Q: What chemical problem does this site on 1,4-dihydroxy-2-naphthoyl-CoA hydrolase from Chromatiaceae pose for a 79-residue minibinder?

The target is: MLPAPFYYPFRLRLHDTDAAGRLFFGHLFRYVQDALEAFMEQIGYPLDALLRDGEMLLPLTHAEADYRRPMRHGDHIRVQVSVVELRRRSFALGYRFLNAADDELATARTVHVLVMHDTQLGEALPDALRVALAQRLI

The starting binder is: MEKIVKVRQRVERDGAEFLFDFTLTRGEDGILRIVATAALLSVGDSPEADHAAAADPADIVYERINELSEKYAEELFGN

Computed backbone of the complex, before any changes:
């Protein structure tokens, strides 16, 4: 049985908008990061636990976004997060920013690599994390 | 008319060097697209390099996206 889709809700705040009250496009990734952290917590791997003692890092090596329709101050947005790629040492997440009518206002994709802090060398994803991510793989 | 901004630069943070690539595109359909990558090039052999082992490219990517987006916003959305 596959788990239900994950959604991270937020309301667009004034400090992330431009003078016209629309999301400044560079600030999208602040909400992407919030959604990532909530997603990781939901699947049982909050980032602080994964990165405990500073022995490992989870650097973001790639980010992309498409901005299809404006988001405005006060909009209620849901970010649907999915795993879109799963590799031995890395994974990619996809993000769909949906309004109340389920219109897709923007999309994003990020790639994360697990590395050892002291060597900056890639590290295989722990088996349990890999299993948790795989349940959300589309 | 499609407008494209491309930036490639070496970024030094805490004794490590990264290659940062950034592309900002406004297509004819009006869709704005960002693509950014950061790749570790080297870790120096210095006291700063010990701190570089704590460097997180995600901070670099987000910071640079914000900076470059602000810098080039008028070029893409201007008159």
């Amino acid at each position: 049985m596959l788990p239900a889709p994950f959604y991270y809700p937020f309301r667009l705040r004034l400090h992330d908008t431009d003078a016209a009250g629309r999301l400044f496009f560079g600030h999208l990734f602040r909400y992407v990061q919030d959604a990532l952290e909530a997603f990781m917590e939901q699947i049982g791997y909050p980032l602080d636990a994964l990165l405990r003692d500073g022995e490992m890092l989870l650097p973001l090596t790639h980010a992309e976004a498409d901005y299809r329709r404006p988001m405005r101050h006060g909009d209620h947005i849901r970010v649907q997060v999915s795993v879109v790629e799963l590799r031995r040492r890395s994974f990619a997440l996809g993000y769909r920013f949906l309004n109340a009518a389920d219109d897709e206002l923007a999309t994003a994709r990020t790639v994360h690599v697990l590395v050892m802090h002291d060597t900056q060398l890639g590290e295989a994803l722990p088996d349990a994390l890999r299993v948790a991510l795989a349940q959300r793989l589309i | 008319m499609e407008k494209i901004v491309k930036v490639r630069q070496r970024v030094e943070r805490d004794g490590a060097e990264f290659l940062f690539d950034f592309t900002l595109t406004r297509g004819e359909d009006g869709i704005l697209r960002i693509v950014a990558t950061a790749a570790l090039l080297s870790v120096g052999d210095s006291p700063e390099a010990d701190h570089a082992a704590a460097a997180d490219p995600a901070d670099i990517v987000y910071e640079r996206i914000n900076e470059l987006s602000e810098k080039y916003a008028e070029e893409l959305f201007g008159n």

A: A binder must satisfy a strand's backbone hydrogen bonds while accommodating acidic side chains and neighbouring phenylalanines and leucines. This one pairs its third strand with the target's and lays its helix over the hydrophobic residues. All structures and binding outcomes here are computed, not measured.

Q: How does the first trial, V35Y with V61Y, affect binding?

A: Predicted binding is impaired, so the start remains the working design. Strand residue Y35 adds target H62 to its E64 contact, and helix residue Y61 spreads from target L60 across T61, H62 and A63. However, binder R33 loses its salt bridge to target E64.

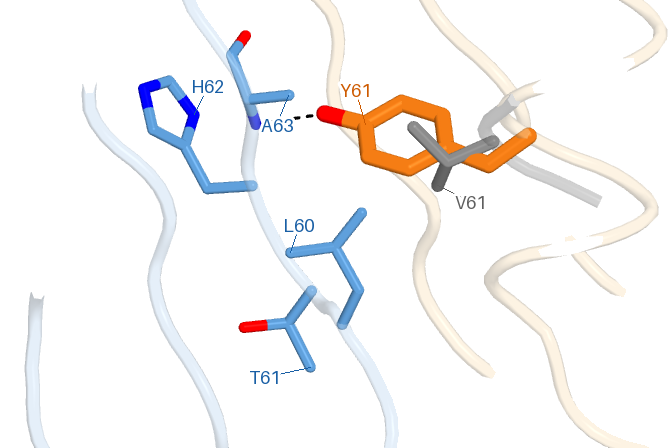
V61Y beside target L60, T61, H62 and A63, with the old side chain gray, the new orange and target residues blue. Only one of the repeated predictions is pictured each time, with dashes for its possible hydrogen bonds; the discussion ignores those that don't recur across predictions.

Q: Is D50K an improvement?

A: Yes, a predicted improvement, and it is kept. Neither side chain at this helix position touches the target steadily, and some contacts elsewhere disappear, so contacts do not explain why reversing the charge helps.

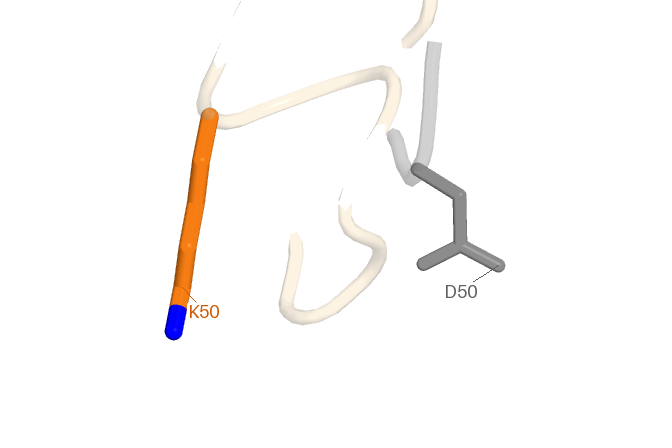
D50K, with the old binder laid onto the new pose and no target residue close enough to draw.

Q: Does P57T leave binding better or worse?

A: Neither; modelled binding is about equal, so proline stays. It only grazes target L60, whereas threonine rests against target T61, but its helix neighbour A58 loses target L60.

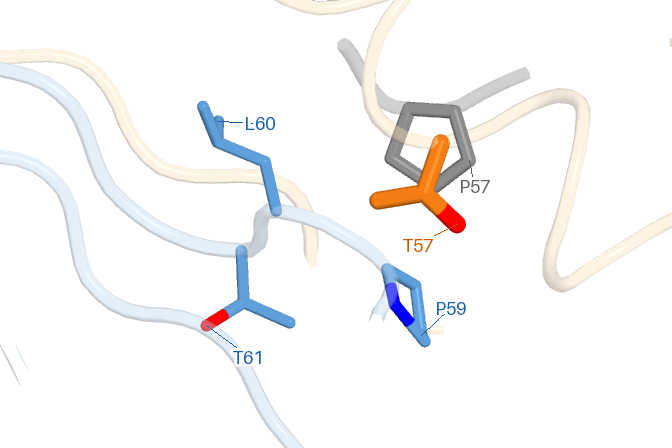
P57T with target P59, L60 and T61.

Q: What is the outcome of E70M?

A: Binding is predicted to weaken, so glutamate remains. Both side chains reach from the helix to target F24. Methionine's greater hydrophobicity brings no new contact, and the decline has no evident cause.

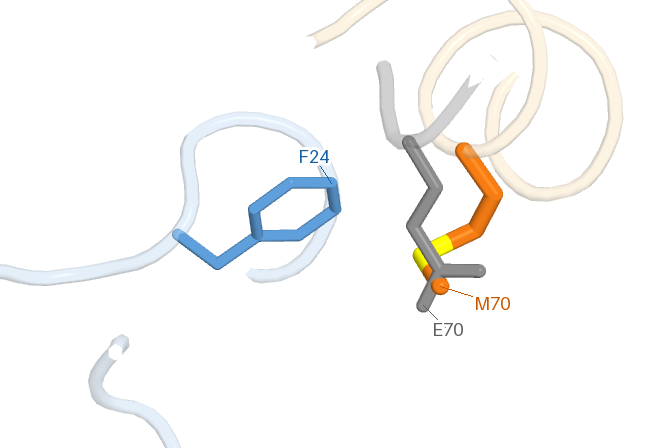
E70M beside target F24.

Q: Does I34Y improve on the working design?

A: No, it is a large predicted step backward. Tyrosine keeps isoleucine's backbone pairing with target A65 and contact with F25, adding a hydrogen bond to the F25 backbone and packing against target F29 and A65. The bulky, polar ring may fit this hydrophobic patch poorly despite touching more of it.

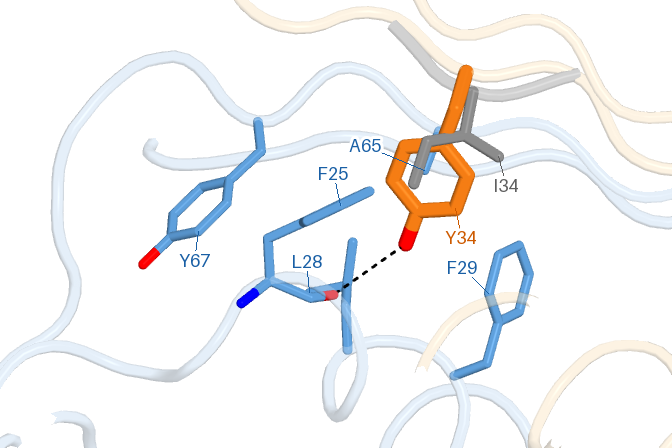
I34Y among target F25, L28, F29, A65 and Y67.

Q: Is binding better or worse with V35F?

A: Worse, by prediction. Both residues lie against target E64, while binder A58 loses target L60. Both trials with an aromatic here fare worse, perhaps because β-branched valine better suits the strand.

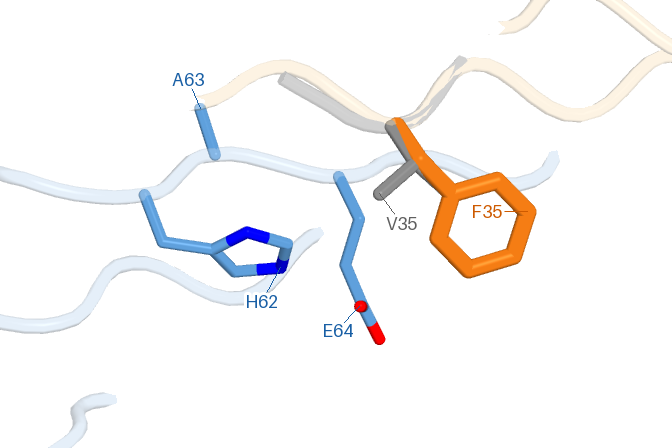
V35F with target H62, A63 and E64.

Q: Characterise the effect of A58T.

A: Predicted binding is essentially unchanged, and alanine stays. Threonine preserves the helix's contact with target L60 and hydrogen-bonds to its backbone, which may only repay the cost of taking the hydroxyl out of water.

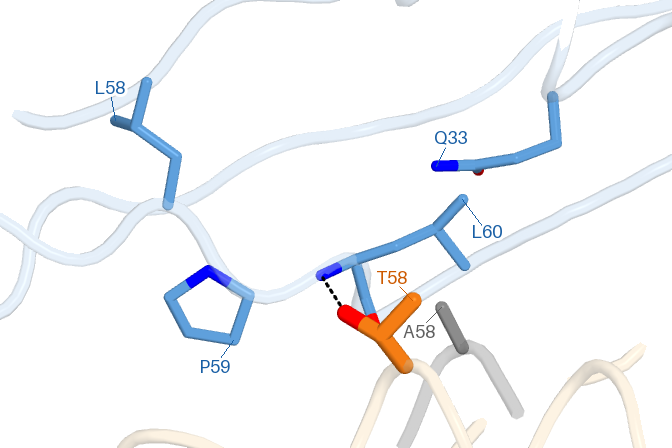
A58T near target Q33, L58, P59 and L60.

Q: Is R33A a step forward?

A: No, a predicted step backward. Arginine forms salt bridges across the paired strands to target E64 and D66, while alanine scarcely reaches the target. Losing that charge pairing is the likely cost.

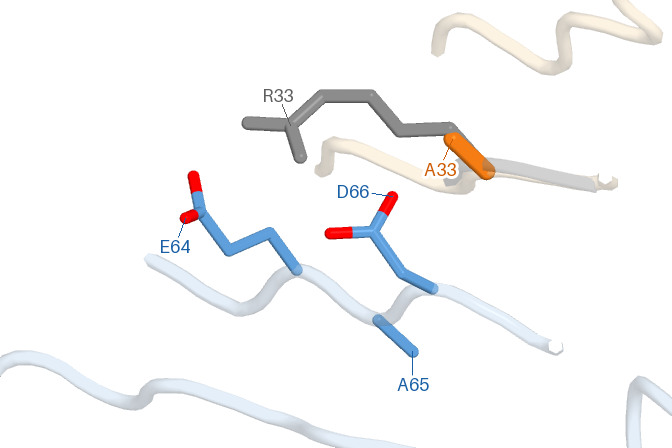
R33A opposite target E64, A65 and D66.

Q: Tell me whether A38I makes binding better or worse.

A: Better in the prediction, so it joins the working design. Isoleucine retains alanine's packing and backbone bond with target T61, and binder P57 regains target P59, though other contacts lapse. Its β-branching may steady the strand.

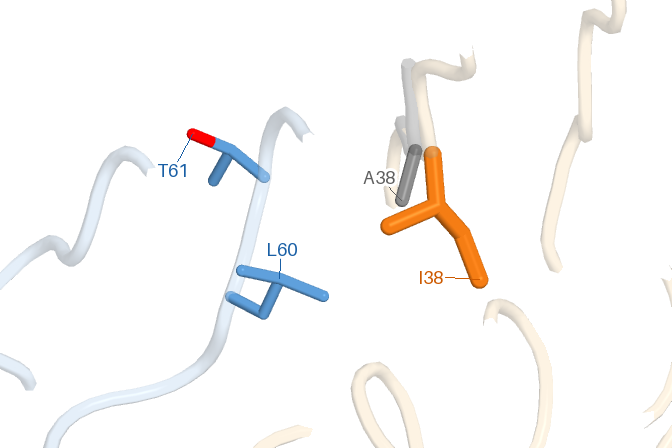
A38I beside target L60 and T61.

Q: What happens with I34M and Y62T together?

A: Predicted binding is greatly impaired, and neither is kept. M34 holds the backbone bond to target A65 but trades target F25 and F29 for E64. On the helix, Y62 lies against target F29, Q33 and L60, whereas T62 only brushes the first two. Lost hydrophobic packing at either position could be responsible.

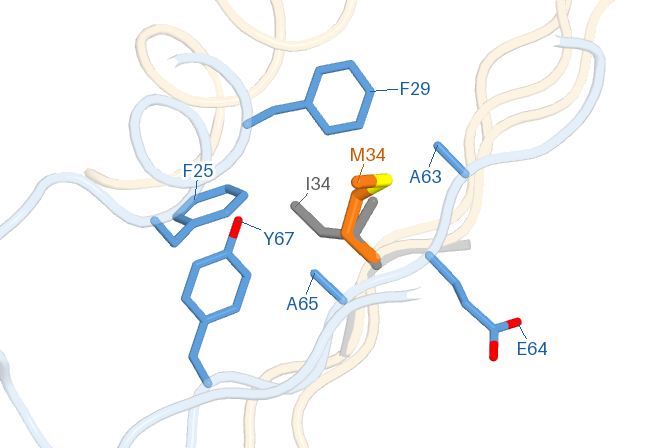
I34M with target F25, F29, E64, A65 and their neighbours.

Q: Is Y62A an improvement?

A: Yes, it is predicted to be, and it carries forward. The pose shifts as alanine gives up tyrosine's partners and settles against target G26 and R30. Binder I38 gains target L60 and H62, and binder L40 gains target P59, although some packing on target F25 goes. A very small side chain may let the helix seat differently.

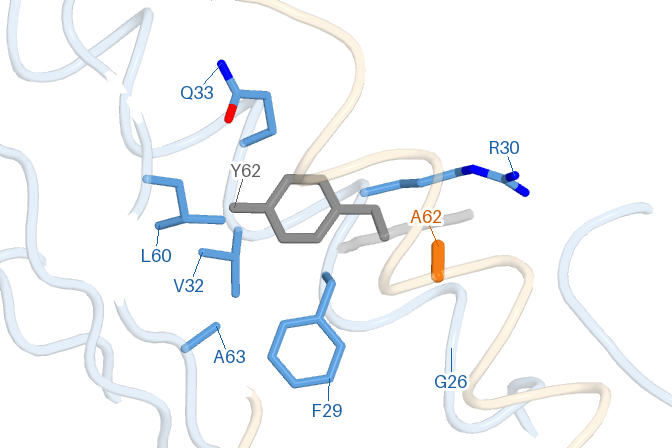
Y62A amid target residues including G26, F29, R30, Q33 and L60.

Q: Do A54N and A55F leave binding better or worse?

A: Better, as modelled, and both are kept. The helix alanines make little or no contact. N54 now meets target L51 and L57 and hydrogen-bonds to the target L58 backbone, while F55 covers target L47 and L51. Binder E63 also gains a salt bridge to target R30. Covering the leucines plausibly helps, but neither substitution is tested alone.

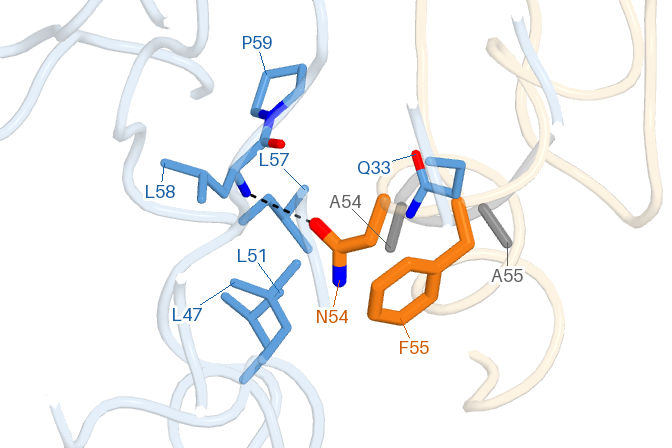
A54N and A55F with target residues including L47, L51, L57 and L58.

Q: How does G44A fare?

A: Expected binding is about the same, so glycine stays. This loop position loses its backbone hydrogen bond to target H117, but binder V43 makes one instead, possibly compensating.

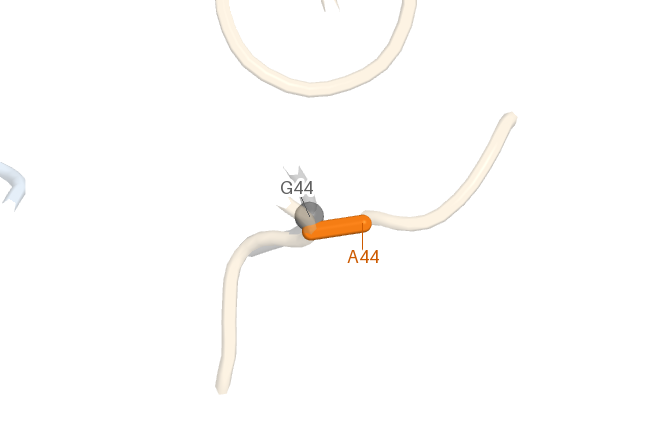
G44A, with no target residue near enough to draw.

Q: Does I38V improve matters?

A: No, the two are predicted to be roughly equal, and isoleucine remains. Valine keeps the packing and backbone bond with target T61 but loses target L60 and H62, suggesting that branching matters more than reach.

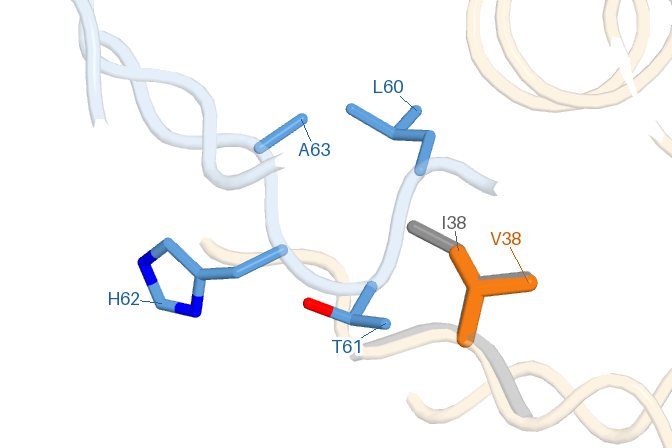
I38V alongside target L60, T61, H62 and A63.

Q: Is L32W with L40I better or worse?

A: Computed binding is worse, so both strand leucines stay. W32 keeps the same target partners, F25 and Y67. I40 still touches target P59 but loses the backbone hydrogen bond to target Q120, and binder E63's salt bridge disappears. Either substitution could be responsible.

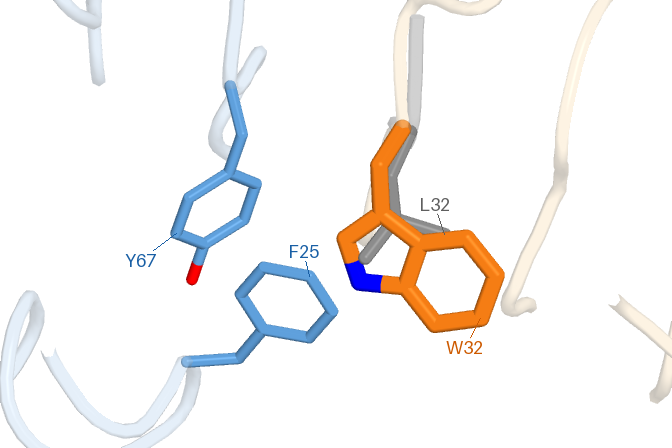
L32W beside target F25 and Y67.

Q: Characterise the outcome of D59E.

A: Predicted binding is about unchanged, so aspartate stays. Either acid links the helix to target R30 through a salt bridge, which apparently tolerates the extra length.

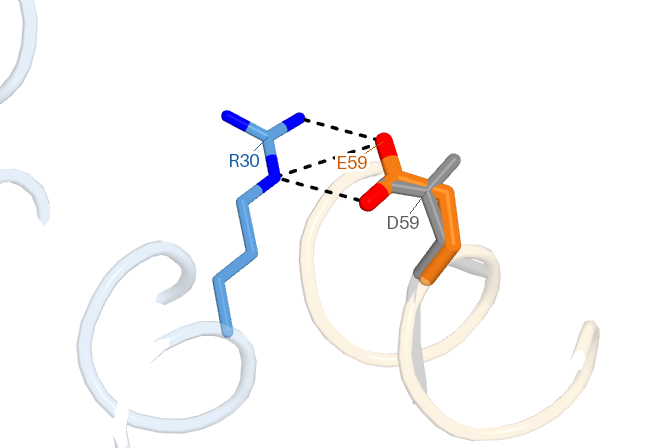
D59E with target R30.

Q: Are I31N and A62F together an improvement?

A: No, they are a large predicted step backward. Strand position 31 hardly touches the target either way. F62 leaves target G26 and R30 for tyrosine's former partners, the pose shifts, and binder I38 and L40 lose the packing gained with Y62A. That points to the ring, although I31N may contribute.

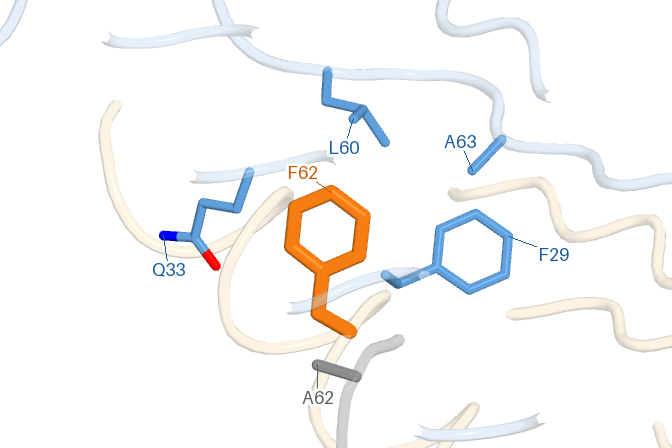
A62F with target F29, Q33, L60 and A63, the old binder laid onto the new pose.

Q: Tell me whether D45E with A53K binds better or worse.

A: Worse, by prediction, and neither is kept. Loop residue D45 skims target H117, and helix residue A53 skims target L57 and P59; their replacements make no lasting contact. The cost may be indirect, as binder I34, L40 and V43 lose target F29, P59 and L57, respectively.

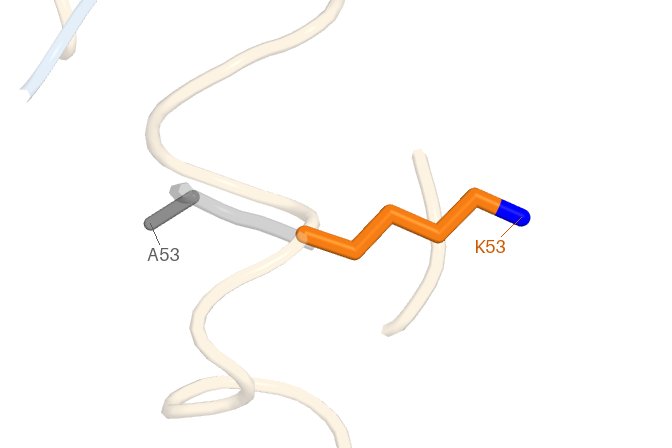
A53K, with the old binder laid onto the new pose and no target residue close enough to show.

Q: Which design ranks best overall?

A: The one carrying D50K, A38I, Y62A, A54N and A55F, which is predicted to bind far better than the start, with a confidently modelled interface.

Its sequence is: MEKIVKVRQRVERDGAEFLFDFTLTRGEDGILRIVATIALLSVGDSPEAKHAANFDPADIVAERINELSEKYAEELFGN

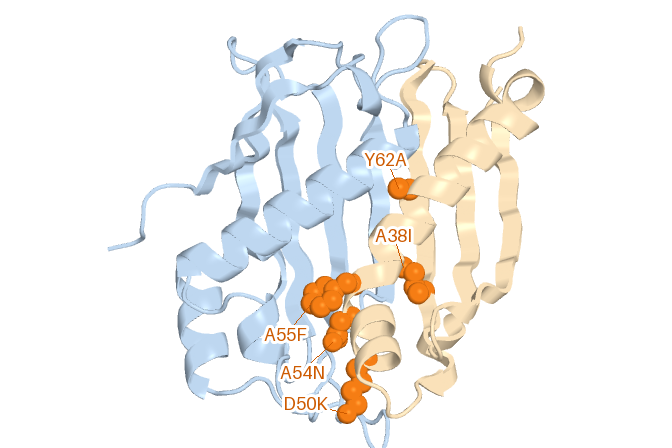
The whole final complex, target pale blue and binder pale orange, with side chains that differ from the start as orange spheres.

Q: What does this target want from a binder?

A: The predictions favor a strand whose positions 32, 34, 36 and 38 pair with the backbone of target Y67, A65, A63 and T61. Its preferred side chains are aliphatic at 32 and 34, β-branched at 35 and 38, and arginine at 33, facing target E64 and D66.

On the helix, they favor alanine at 62 against target G26 and R30, and asparagine at 54 together with phenylalanine at 55 over the target's leucines. Acids at 59 and 63 meet target R30, and lysine is preferred to aspartate at 50.

The predictions argue against aromatics at binder positions 34, 35 and 62, against removing binder R33's charge, and against assuming that more contacts mean stronger predicted binding.